The target is an adenylyltransferase/cytidyltransferase family protein from Enterobacterales.

Target sequence (residues cited without a prefix): MIIGYTSGIFDLFHQGHKNYLLACKELCDFLIVGVDSNYRAKILKGDTRPIDDISTRLKSVSVYCDYAFEKIEQSGVYINKYHPEVFFRSRDNIMNAHKINNKTIYIPYTEGVSTTMLISQRFILN

Starting antibody Fv (heavy chain H: and light chain L:, each numbered sequentially): VH: QVELVQSGAEVKKPGESLKISCKGSGYTFEDYAHGWVRQAPGKGLEWMGIIYPYDSGTRYSPSFQGQVTISADKSISTAYLQWSSLKASDTAMYYCARHLQKFTVGALAYWGQGTLVTVSS VL: DIALTQPASVSGSPGQSITISCTGTSSGNVKITIASWYQQHPGKAPKLMIYEYSTRPSGVSNRFSGSKSGNTASLTISGLQAEDEADYYCSSPTANKRTSVFGGGTKLTVL

Here is the predicted structure of the unmutated complex.
């Protein structure tokens, strides 16, 4: 049994997020997902984010993993707590990858769908 | 304050139906999973099953699949455990418990007082 | 199917430290994932003592600590007191089923 860990904001949960988590789950038996707090999302993406609060984002993510939690610290804290065998990251985050004794696996993201695009579509329709 | 209050003790005969309740207060009921735990007299804890009120999903231990029904009515913040036909071996204490974190499986942080069910001729 | 093995009983004297183990079984190649520990006094509901291997909920004494090594979770109680006499259960979520299991329980006697 392989315990895997990943993290992210998962704002305006969409097919790209879905595909990412499903790919992570294919490569482990128990997937742990840290969902960035509202504060961390704001720091990482700016004052207009997150669009969905932490409760909404946790609800969406929990469908696609075995254990989801509100992430208020950097991933290193949770890696030391949960002892995952593998750490998953999006290809876009290669430069910020955490080093762990286990292998880090980079997952391609789905082209053509993003939180930014969903925000733009939302404003056009309104 | 988080509180779980269960329905009172029951004395039943084999073959009778029963539905026991667990009312939660002090939190948003539909945000948390709720579990049921059996403890036969002098025995250990047995995990029975779980309900997610936010999507009405249920999961059961293999030992209890098809033996009981777990349900909830989120409009009154209440989870239920029910039997269509009780057996003497159903004599036990039944606890409801709420999970610690929203929307996930994990630790059972808050426990009801228990409902004693006695099934005898 | 996951099974969690605990010793049936442990004992210690006031002031001593004791450790209760919880091990996943080798049948089915089962691994403990996110371990929790519960204390139950006679006639009372269980109380959560440790979650996520080693985290104490608010209001739980720092005499209680938890750890993981391989497929074994451990609960350590330091400075044993008479009120620690109780039954102790471990629990872990199962993979791919969104279910959980309890260990068989350990009766702690304080002599």
């Amino acid at each position: 049994m392989i315990i895997g860990y990943t993290s992210g904001i998962f704002d305006l949960f969409h097919q790209g997020h879905k595909n990412y988590l499903l790919a992570c789950k294919e490569l482990c038996d128990f997937l742990i997902v840290g969902v960035d707090s509202n504060y961390r999302a704001k720091i990482l993406k700016g004052d207009t984010r997150p669009i969905d609060d932490i409760s909404t984002r946790l609800k969406s993510v929990s469908v696609y993993c075995d254990y989801a939690f509100e992430k208020i610290e950097q991933s290193g804290v949770y890696i030391n707590k949960y002892h995952p065998e593998v750490f998953f990251r999006s290809r876009d985050n290669i430069m910020n990858a955490h080093k762990i004794n286990n292998k880090t696996i980079y997952i391609p993201y789905t082209e053509g769908v993003s939180t930014t695009m969903l925000i733009s579509q939302r404003f056009i329709l309104n | 304050q988080v509180e779980l209050v269960q329905s009172g003790a029951e004395v039943k005969k084999p073959g009778e139906s029963l539905k026991i309740s667990c009312k939660g207060s002090g939190y948003t009921f539909e945000d948390y999973a709720h579990g049921w735990v059996r403890q036969a007299p002098g025995k250990g804890l047995e995990w029975m099953g779980i309900i997610y009120p936010y999507d009405s999903g249920t999961r059961y231990s293999p030992s209890f699949q098809g033996q009981v029904t777990i349900s909830a009515d989120k409009s009154i913040s209440t989870a239920y455990l029910q039997w269509s036909s009780l057996k003497a071996s159903d004599t036990a204490m039944y606890y409801c418990a709420r999970h610690l974190q929203k929307f996930t499986v994990g630790a059972l942080a808050y426990w009801g007082q228990g409902t004693l069910v006695t099934v005898s001729s | 199917d996951i099974a969690l093995t605990q010793p049936a009983s442990v004992s210690g004297s006031p002031g001593q430290s004791i450790t209760i183990s919880c091990t996943g079984t080798s049948s089915g190649n089962v691994k403990i994932t996110i371990a929790s520990w519960y204390q139950q006094h006679p006639g009372k509901a269980p109380k959560l003592m440790i979650y996520e291997y080693s985290t104490r909920p608010s209001g739980v004494s720092n005499r209680f600590s938890g750890s993981k090594s391989g497929n074994t979770a451990s609960l350590t109680i330091s400075g044993l007191q008479a009120e620690d006499e109780a039954d102790y259960y471990c629990s872990s979520p199962t993979a791919n089923k969104r279910t959980s299991v309890f260990g068989g329980g350990t009766k702690l006697t304080v002599l």

None of these binders has been made or tested; all structures and binding effects are predictions.

## Mutant 1: L:Thr33

L:Thr33, in CDR-L1, rests against the target's Met1 and Phe30. What happens on changing threonine 33 to phenylalanine?

Prediction: Binding is about the same, and the starting design remains the incumbent, the best so far. The ring keeps both contacts and adds Ile3, so an extra contact need not bring a gain.

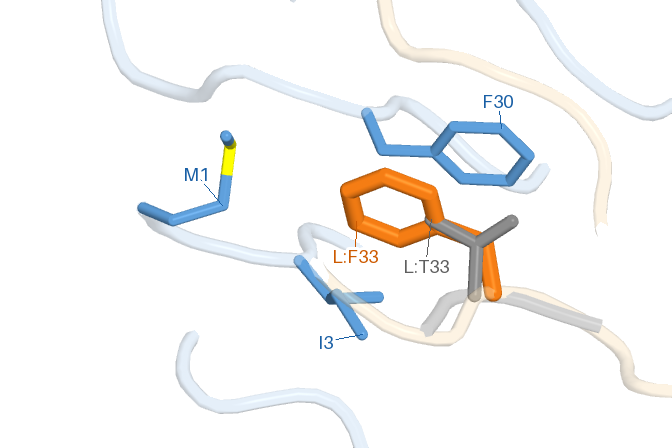
L:Thr33 (gray) to phenylalanine (orange), with the target's Met1, Ile3 and Phe30 in blue. Here and below, any dashes link polar atoms that lie close in one sampled model; only those that persist from model to model count as bonds in the text.

## Mutant 2: H:Gly106

H:Gly106, in CDR-H3, only grazes Tyr67. How does the design respond to changing glycine 106 to glutamate?

Prediction: The mutant is a far poorer predicted binder and is set aside. It cannot be placed reliably on the target, so its contacts are unknown. There may be too little room for a long, charged side chain.

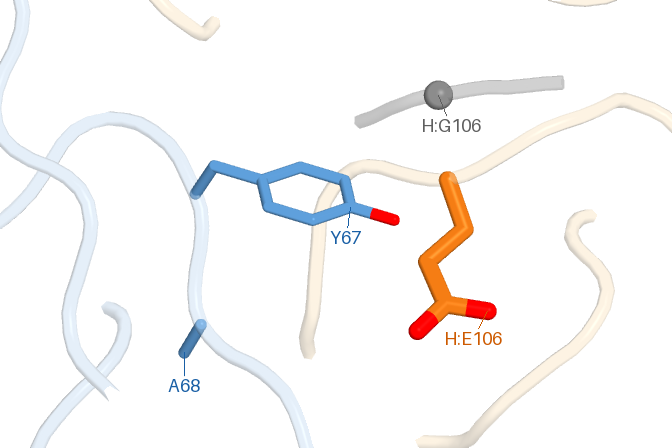
H:Gly106 to glutamate, with target Tyr67 and Ala68.

## Mutant 3: L:Asn29

L:Asn29, in CDR-L1, brushes Met1. What comes of lengthening asparagine 29 to glutamine?

Prediction: Computed binding is essentially unchanged, and the incumbent stays. The glutamine makes no lasting contact with the target, suggesting that neither amide contributes much.

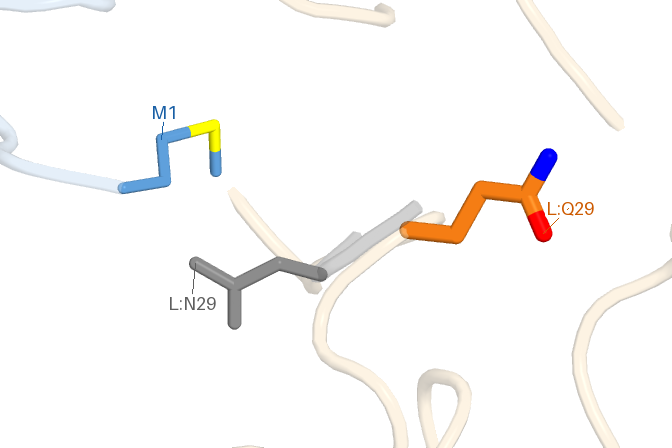
L:Asn29 to glutamine, with target Met1.

## Mutant 4: L:Tyr53

L:Tyr53, in CDR-L2, lies against Tyr82. What if we change tyrosine 53 to lysine?

Prediction: The substitution is predicted to weaken binding greatly and is dropped. No dependable bound structure emerges. Lysine probably cannot replace the ring's packing, and its charge may be unwelcome near the target's Lys81.

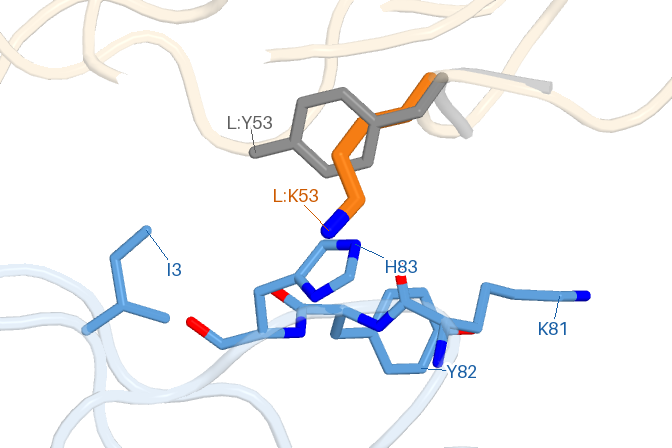
L:Tyr53 to lysine, overlaid on the incumbent's pose, with target Ile3, Lys81, Tyr82 and His83.

## Mutant 5: H:Gln101

H:Gln101, in CDR-H3, forms a hydrogen bond with Tyr67. What follows from shortening glutamine 101 to asparagine?

Prediction: This is a better predicted binder and becomes the incumbent. Asparagine bonds to the same tyrosine, so the contacts alone do not explain the gain. A shorter side chain may give up less freedom in forming the bond.

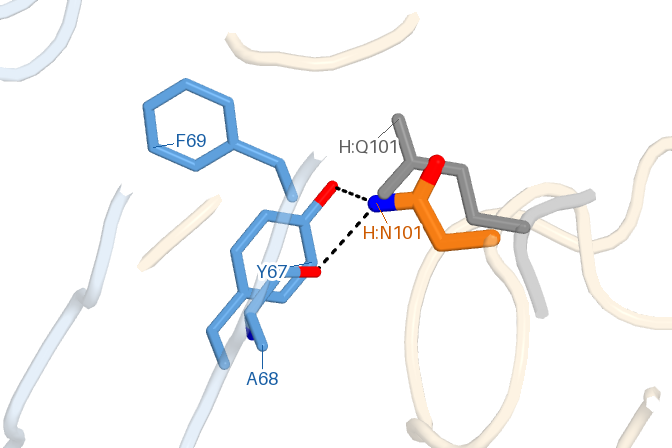
H:Gln101 to asparagine, with target Tyr67, Ala68 and Phe69.

## Mutant 6: L:Thr33

In the incumbent, L:Thr33 leans on Phe30. What is the effect of changing threonine 33 to proline?

Prediction: Predicted binding is stronger, and the proline is carried forward. It contacts both Met1 and Phe30. Elsewhere, L:Lys68 meets His83, while L:Lys31 loses Met1 and L:Ile34 loses Ile32. Since the larger phenylalanine makes little difference here, the benefit may come from proline restraining the loop beside this nonpolar patch.

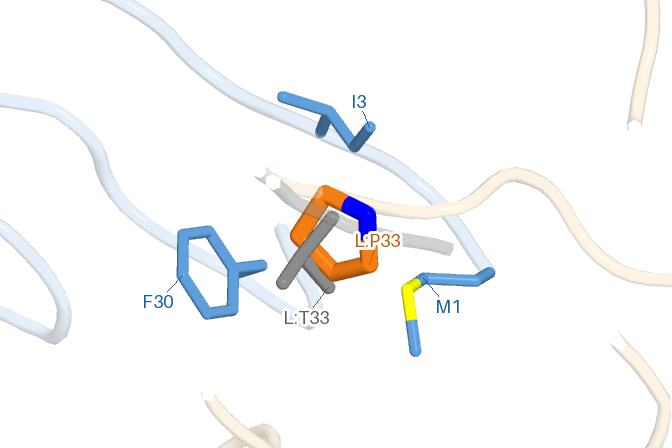
L:Thr33 to proline, with target Met1, Ile3 and Phe30.

## Mutant 7: L:Asn96

L:Asn96, in CDR-L3, hydrogen-bonds to Lys25 and, through its backbone, to Asp66. How does changing asparagine 96 to methionine play out?

Prediction: The substitution is computed to be unfavorable, so asparagine stays. Methionine finds no stable partner, and H:Asn101 loses its bond to Tyr67. Although L:Pro33 reaches Ile3 and L:Lys97 bonds to the backbone of Val63, these gains apparently cannot repay the lost polar contacts.

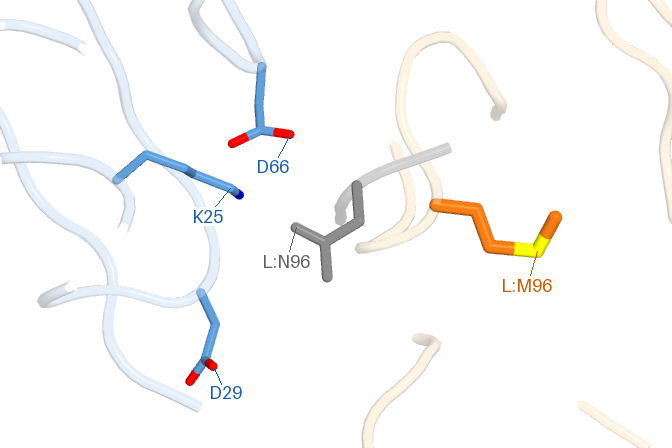
L:Asn96 to methionine, with target Lys25, Asp29 and Asp66.

## Mutant 8: H:Thr104

H:Thr104, in CDR-H3, makes only glancing contact with Asp66, Tyr67 and Ala68. What does enlarging threonine 104 to phenylalanine do?

Prediction: Predicted binding is much weaker, and the incumbent stands. The ring settles against Ser62, Tyr67 and Ala68, but the bond from H:Asn101 to Tyr67 disappears. The added bulk probably disturbs the fit of the surrounding loop.

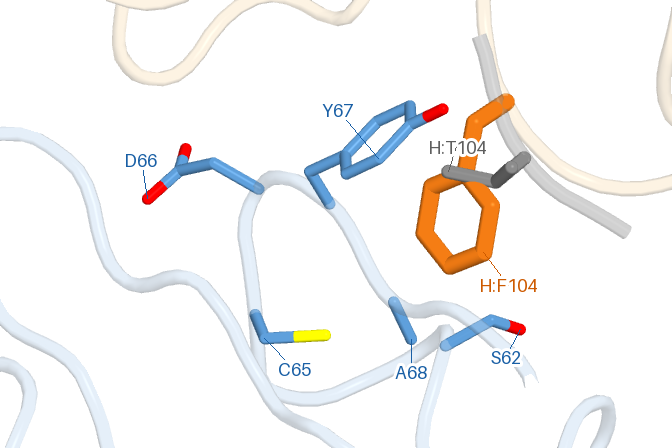
H:Thr104 to phenylalanine, with target Ser62, Cys65, Asp66, Tyr67 and Ala68.

## Mutant 9: H:Phe103

H:Phe103, in CDR-H3, lies along a target helix at Ser55, Leu58 and Lys59, with its backbone hydrogen-bonded to Ser62. What if we change phenylalanine 103 to tryptophan?

Prediction: The result is a poorer predicted binder and is not kept. Tryptophan adds hydrogen bonds to Ser55 and retains the other contacts except Leu58. However, H:Lys102 loses its bond to Ser55, and H:Asn101 its bond to Tyr67. The double ring may be too large to fit without shifting its neighbors.

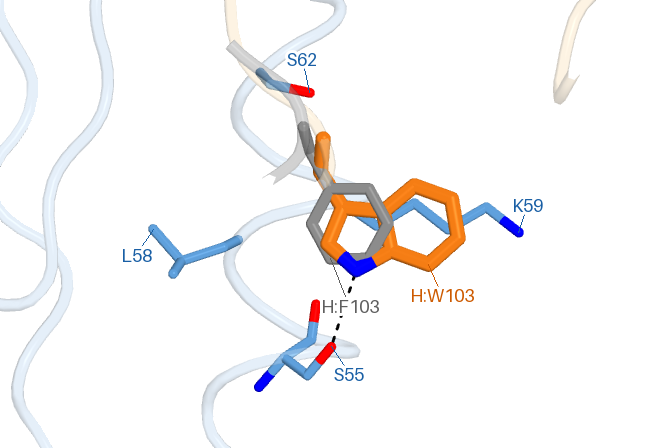
H:Phe103 to tryptophan, with target Ser55, Leu58, Lys59 and Ser62.

## Mutant 10: L:Ala95

L:Ala95, in CDR-L3, sits just within reach of Met1, Asp29, Phe30 and Asp66. What results from changing alanine 95 to arginine?

Prediction: Arginine is predicted to weaken binding, so alanine remains. The new side chain rests on Met1 without pairing with either aspartate, and L:Asn96 loses its bonds to Lys25 and Asp66. Making room for arginine likely displaces that neighbor.

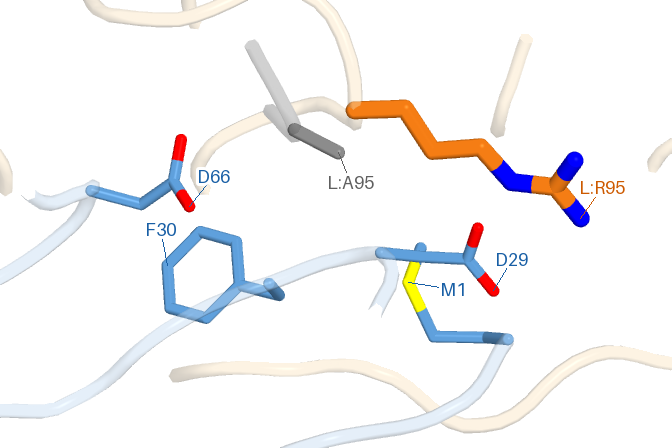
L:Ala95 to arginine, with target Met1, Asp29, Phe30 and Asp66.

## Mutant 11: L:Glu52

L:Glu52, in CDR-L2, nestles against Tyr67 and Tyr82, hydrogen-bonds to both and forms a salt bridge with Lys81. How does the design fare on changing glutamate 52 to valine?

Prediction: The substitution is computed to be highly unfavorable and is discarded. The mutant's placement on the target is uncertain. The likely cause is that short, nonpolar valine can supply neither the hydrogen bonds nor the charge.

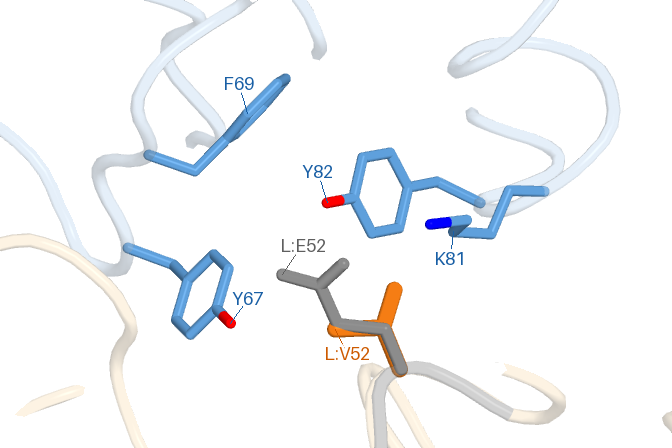
L:Glu52 to valine, overlaid on the incumbent's pose, with target Tyr67, Phe69, Lys81 and Tyr82.

## Mutant 12: L:Thr55

L:Thr55, in CDR-L2, shares a hydrogen bond with Lys81. What happens on changing threonine 55 to asparagine?

Prediction: Predicted binding is weaker, and threonine is retained. Asparagine still bonds to Lys81, so the local contact offers no explanation. H:Thr104 gains a bond to the backbone of Ala68 while H:Asn101 loses its bond to Tyr67, possibly a poor exchange.

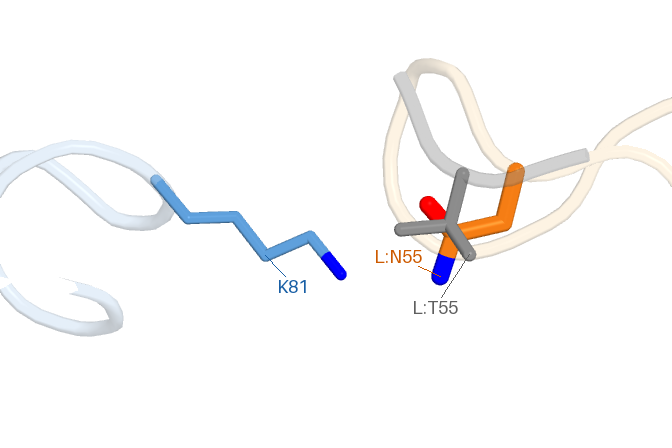
L:Thr55 to asparagine, with target Lys81.

## Mutant 13: L:Tyr53

In the incumbent, L:Tyr53 only skims Lys81 and Tyr82. What comes of changing tyrosine 53 to phenylalanine, which removes the hydroxyl?

Prediction: The substitution is predicted to strengthen binding and joins the incumbent. The ring now presses against Tyr82, and L:Pro33 gains contact with Ile3. Together with the lysine result, this suggests a site suited to a nonpolar ring.

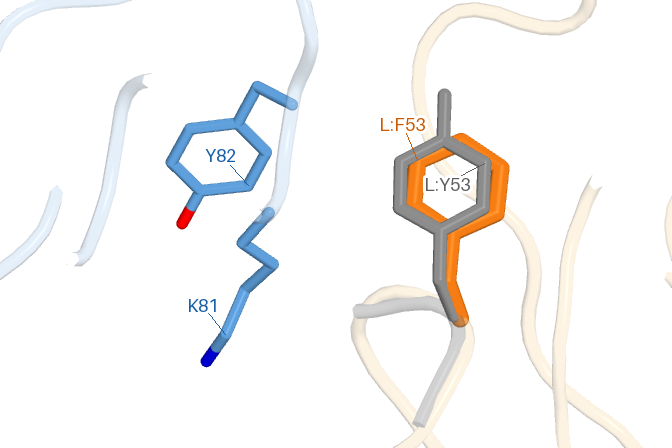
L:Tyr53 to phenylalanine, with target Lys81 and Tyr82.

## Mutant 14: H:Gly106

H:Gly106 still has only faint contact with Tyr67. What if we change glycine 106 to asparagine, an uncharged amide?

Prediction: This mutant is a much poorer predicted binder, so glycine stays. Asparagine lies against Tyr67, but H:Asn101 loses its bond to that residue and L:Glu52 its packing against Tyr82. With glutamate also costly, the obstacle is probably size or backbone shape more than charge.

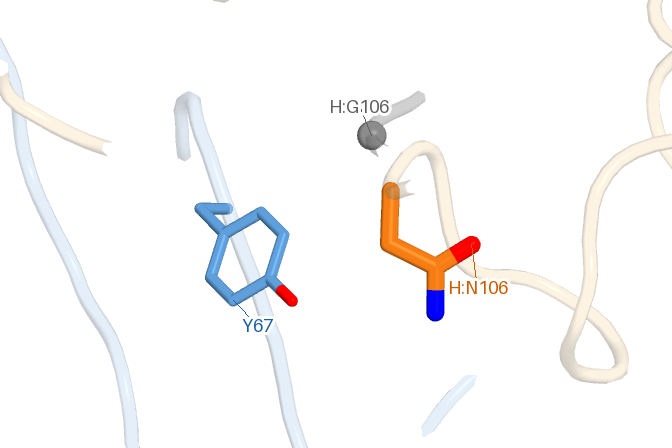
H:Gly106 to asparagine, with target Tyr67.

## Mutant 15: H:Phe103

H:Phe103 covers Ser55, Leu58 and Lys59 and bonds through its backbone to Ser62. What is the effect of changing phenylalanine 103 to tyrosine?

Prediction: The substitution is computed to be roughly neutral and is not adopted. Tyrosine preserves all these contacts, and L:Lys31 gains packing against Glu85. The site seems to accommodate a hydroxyl more easily than tryptophan's second ring.

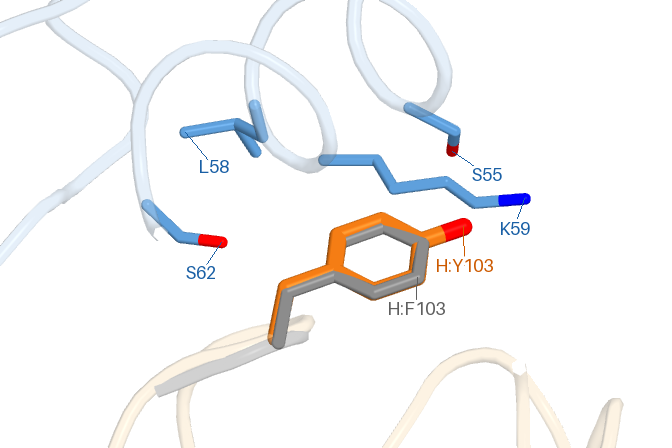
H:Phe103 to tyrosine, with target Ser55, Leu58, Lys59 and Ser62.

## Mutant 16: H:Tyr54

H:Tyr54, in CDR-H2, rests against Lys59. What follows from changing tyrosine 54 to aspartate?

Prediction: Predicted binding hardly moves, and the incumbent holds. Aspartate touches Lys59 without forming a salt bridge, and L:Lys31 again gains packing against Glu85. An aromatic ring appears dispensable here.

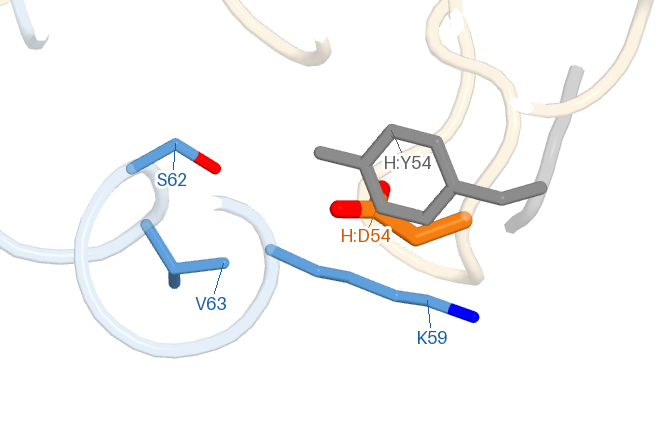
H:Tyr54 to aspartate, with target Lys59, Ser62 and Val63.

## What the predictions favor

The best design is mutant 13, a far better predicted binder than the start. It carries three substitutions: H:glutamine 101 to asparagine, L:threonine 33 to proline and L:tyrosine 53 to phenylalanine.

Final sequence: VH: QVELVQSGAEVKKPGESLKISCKGSGYTFEDYAHGWVRQAPGKGLEWMGIIYPYDSGTRYSPSFQGQVTISADKSISTAYLQWSSLKASDTAMYYCARHLNKFTVGALAYWGQGTLVTVSS VL: DIALTQPASVSGSPGQSITISCTGTSSGNVKIPIASWYQQHPGKAPKLMIYEFSTRPSGVSNRFSGSKSGNTASLTISGLQAEDEADYYCSSPTANKRTSVFGGGTKLTVL

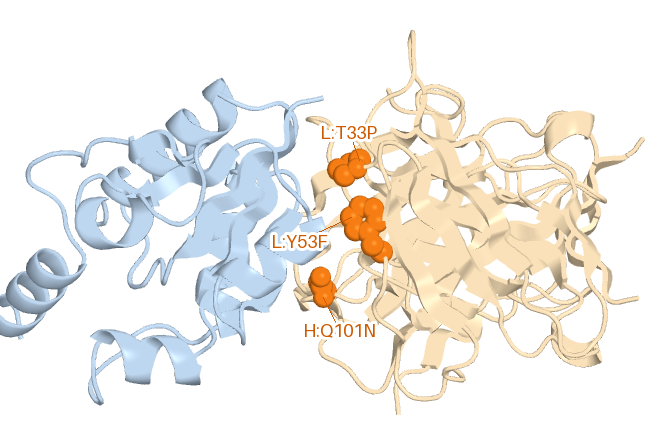
The final complex, with the target pale blue, the binder pale orange and the side chains that differ from the start as orange spheres.

Around Tyr67, Lys81 and Tyr82, the predictions favor a polar network: a carboxylate at L:Glu52, a short amide at H:Asn101 and a hydroxyl at L:Thr55, with the nonpolar ring of L:Phe53 alongside. On the patch formed by Met1, Ile3 and Phe30, they favor compact, rigid L:Pro33, joined on Phe30 by L:Ile34 and L:Pro93.

The helix from Ser55 to Ser62 suits a single aromatic ring at H:103, either phenylalanine or tyrosine, while Lys25 suits the amide of L:Asn96. The modelled interface also pairs H:Lys102 with Ser55, L:Lys31 with Glu85 and L:Lys68 with the backbone of Lys81 and Tyr82, though no mutant isolates their contributions. L:29 and H:54 tolerate the substitutions tried.

The predictions argue against adding bulk at H:Gly106, H:Thr104 or L:Ala95, putting tryptophan at H:103 or lysine at L:53, and making L:52 or L:96 nonpolar. They also favor preserving existing hydrogen bonds over adding contacts: every mutant seen to lose the bond between H:Asn101 and Tyr67 is a poorer predicted binder, whatever it gains elsewhere.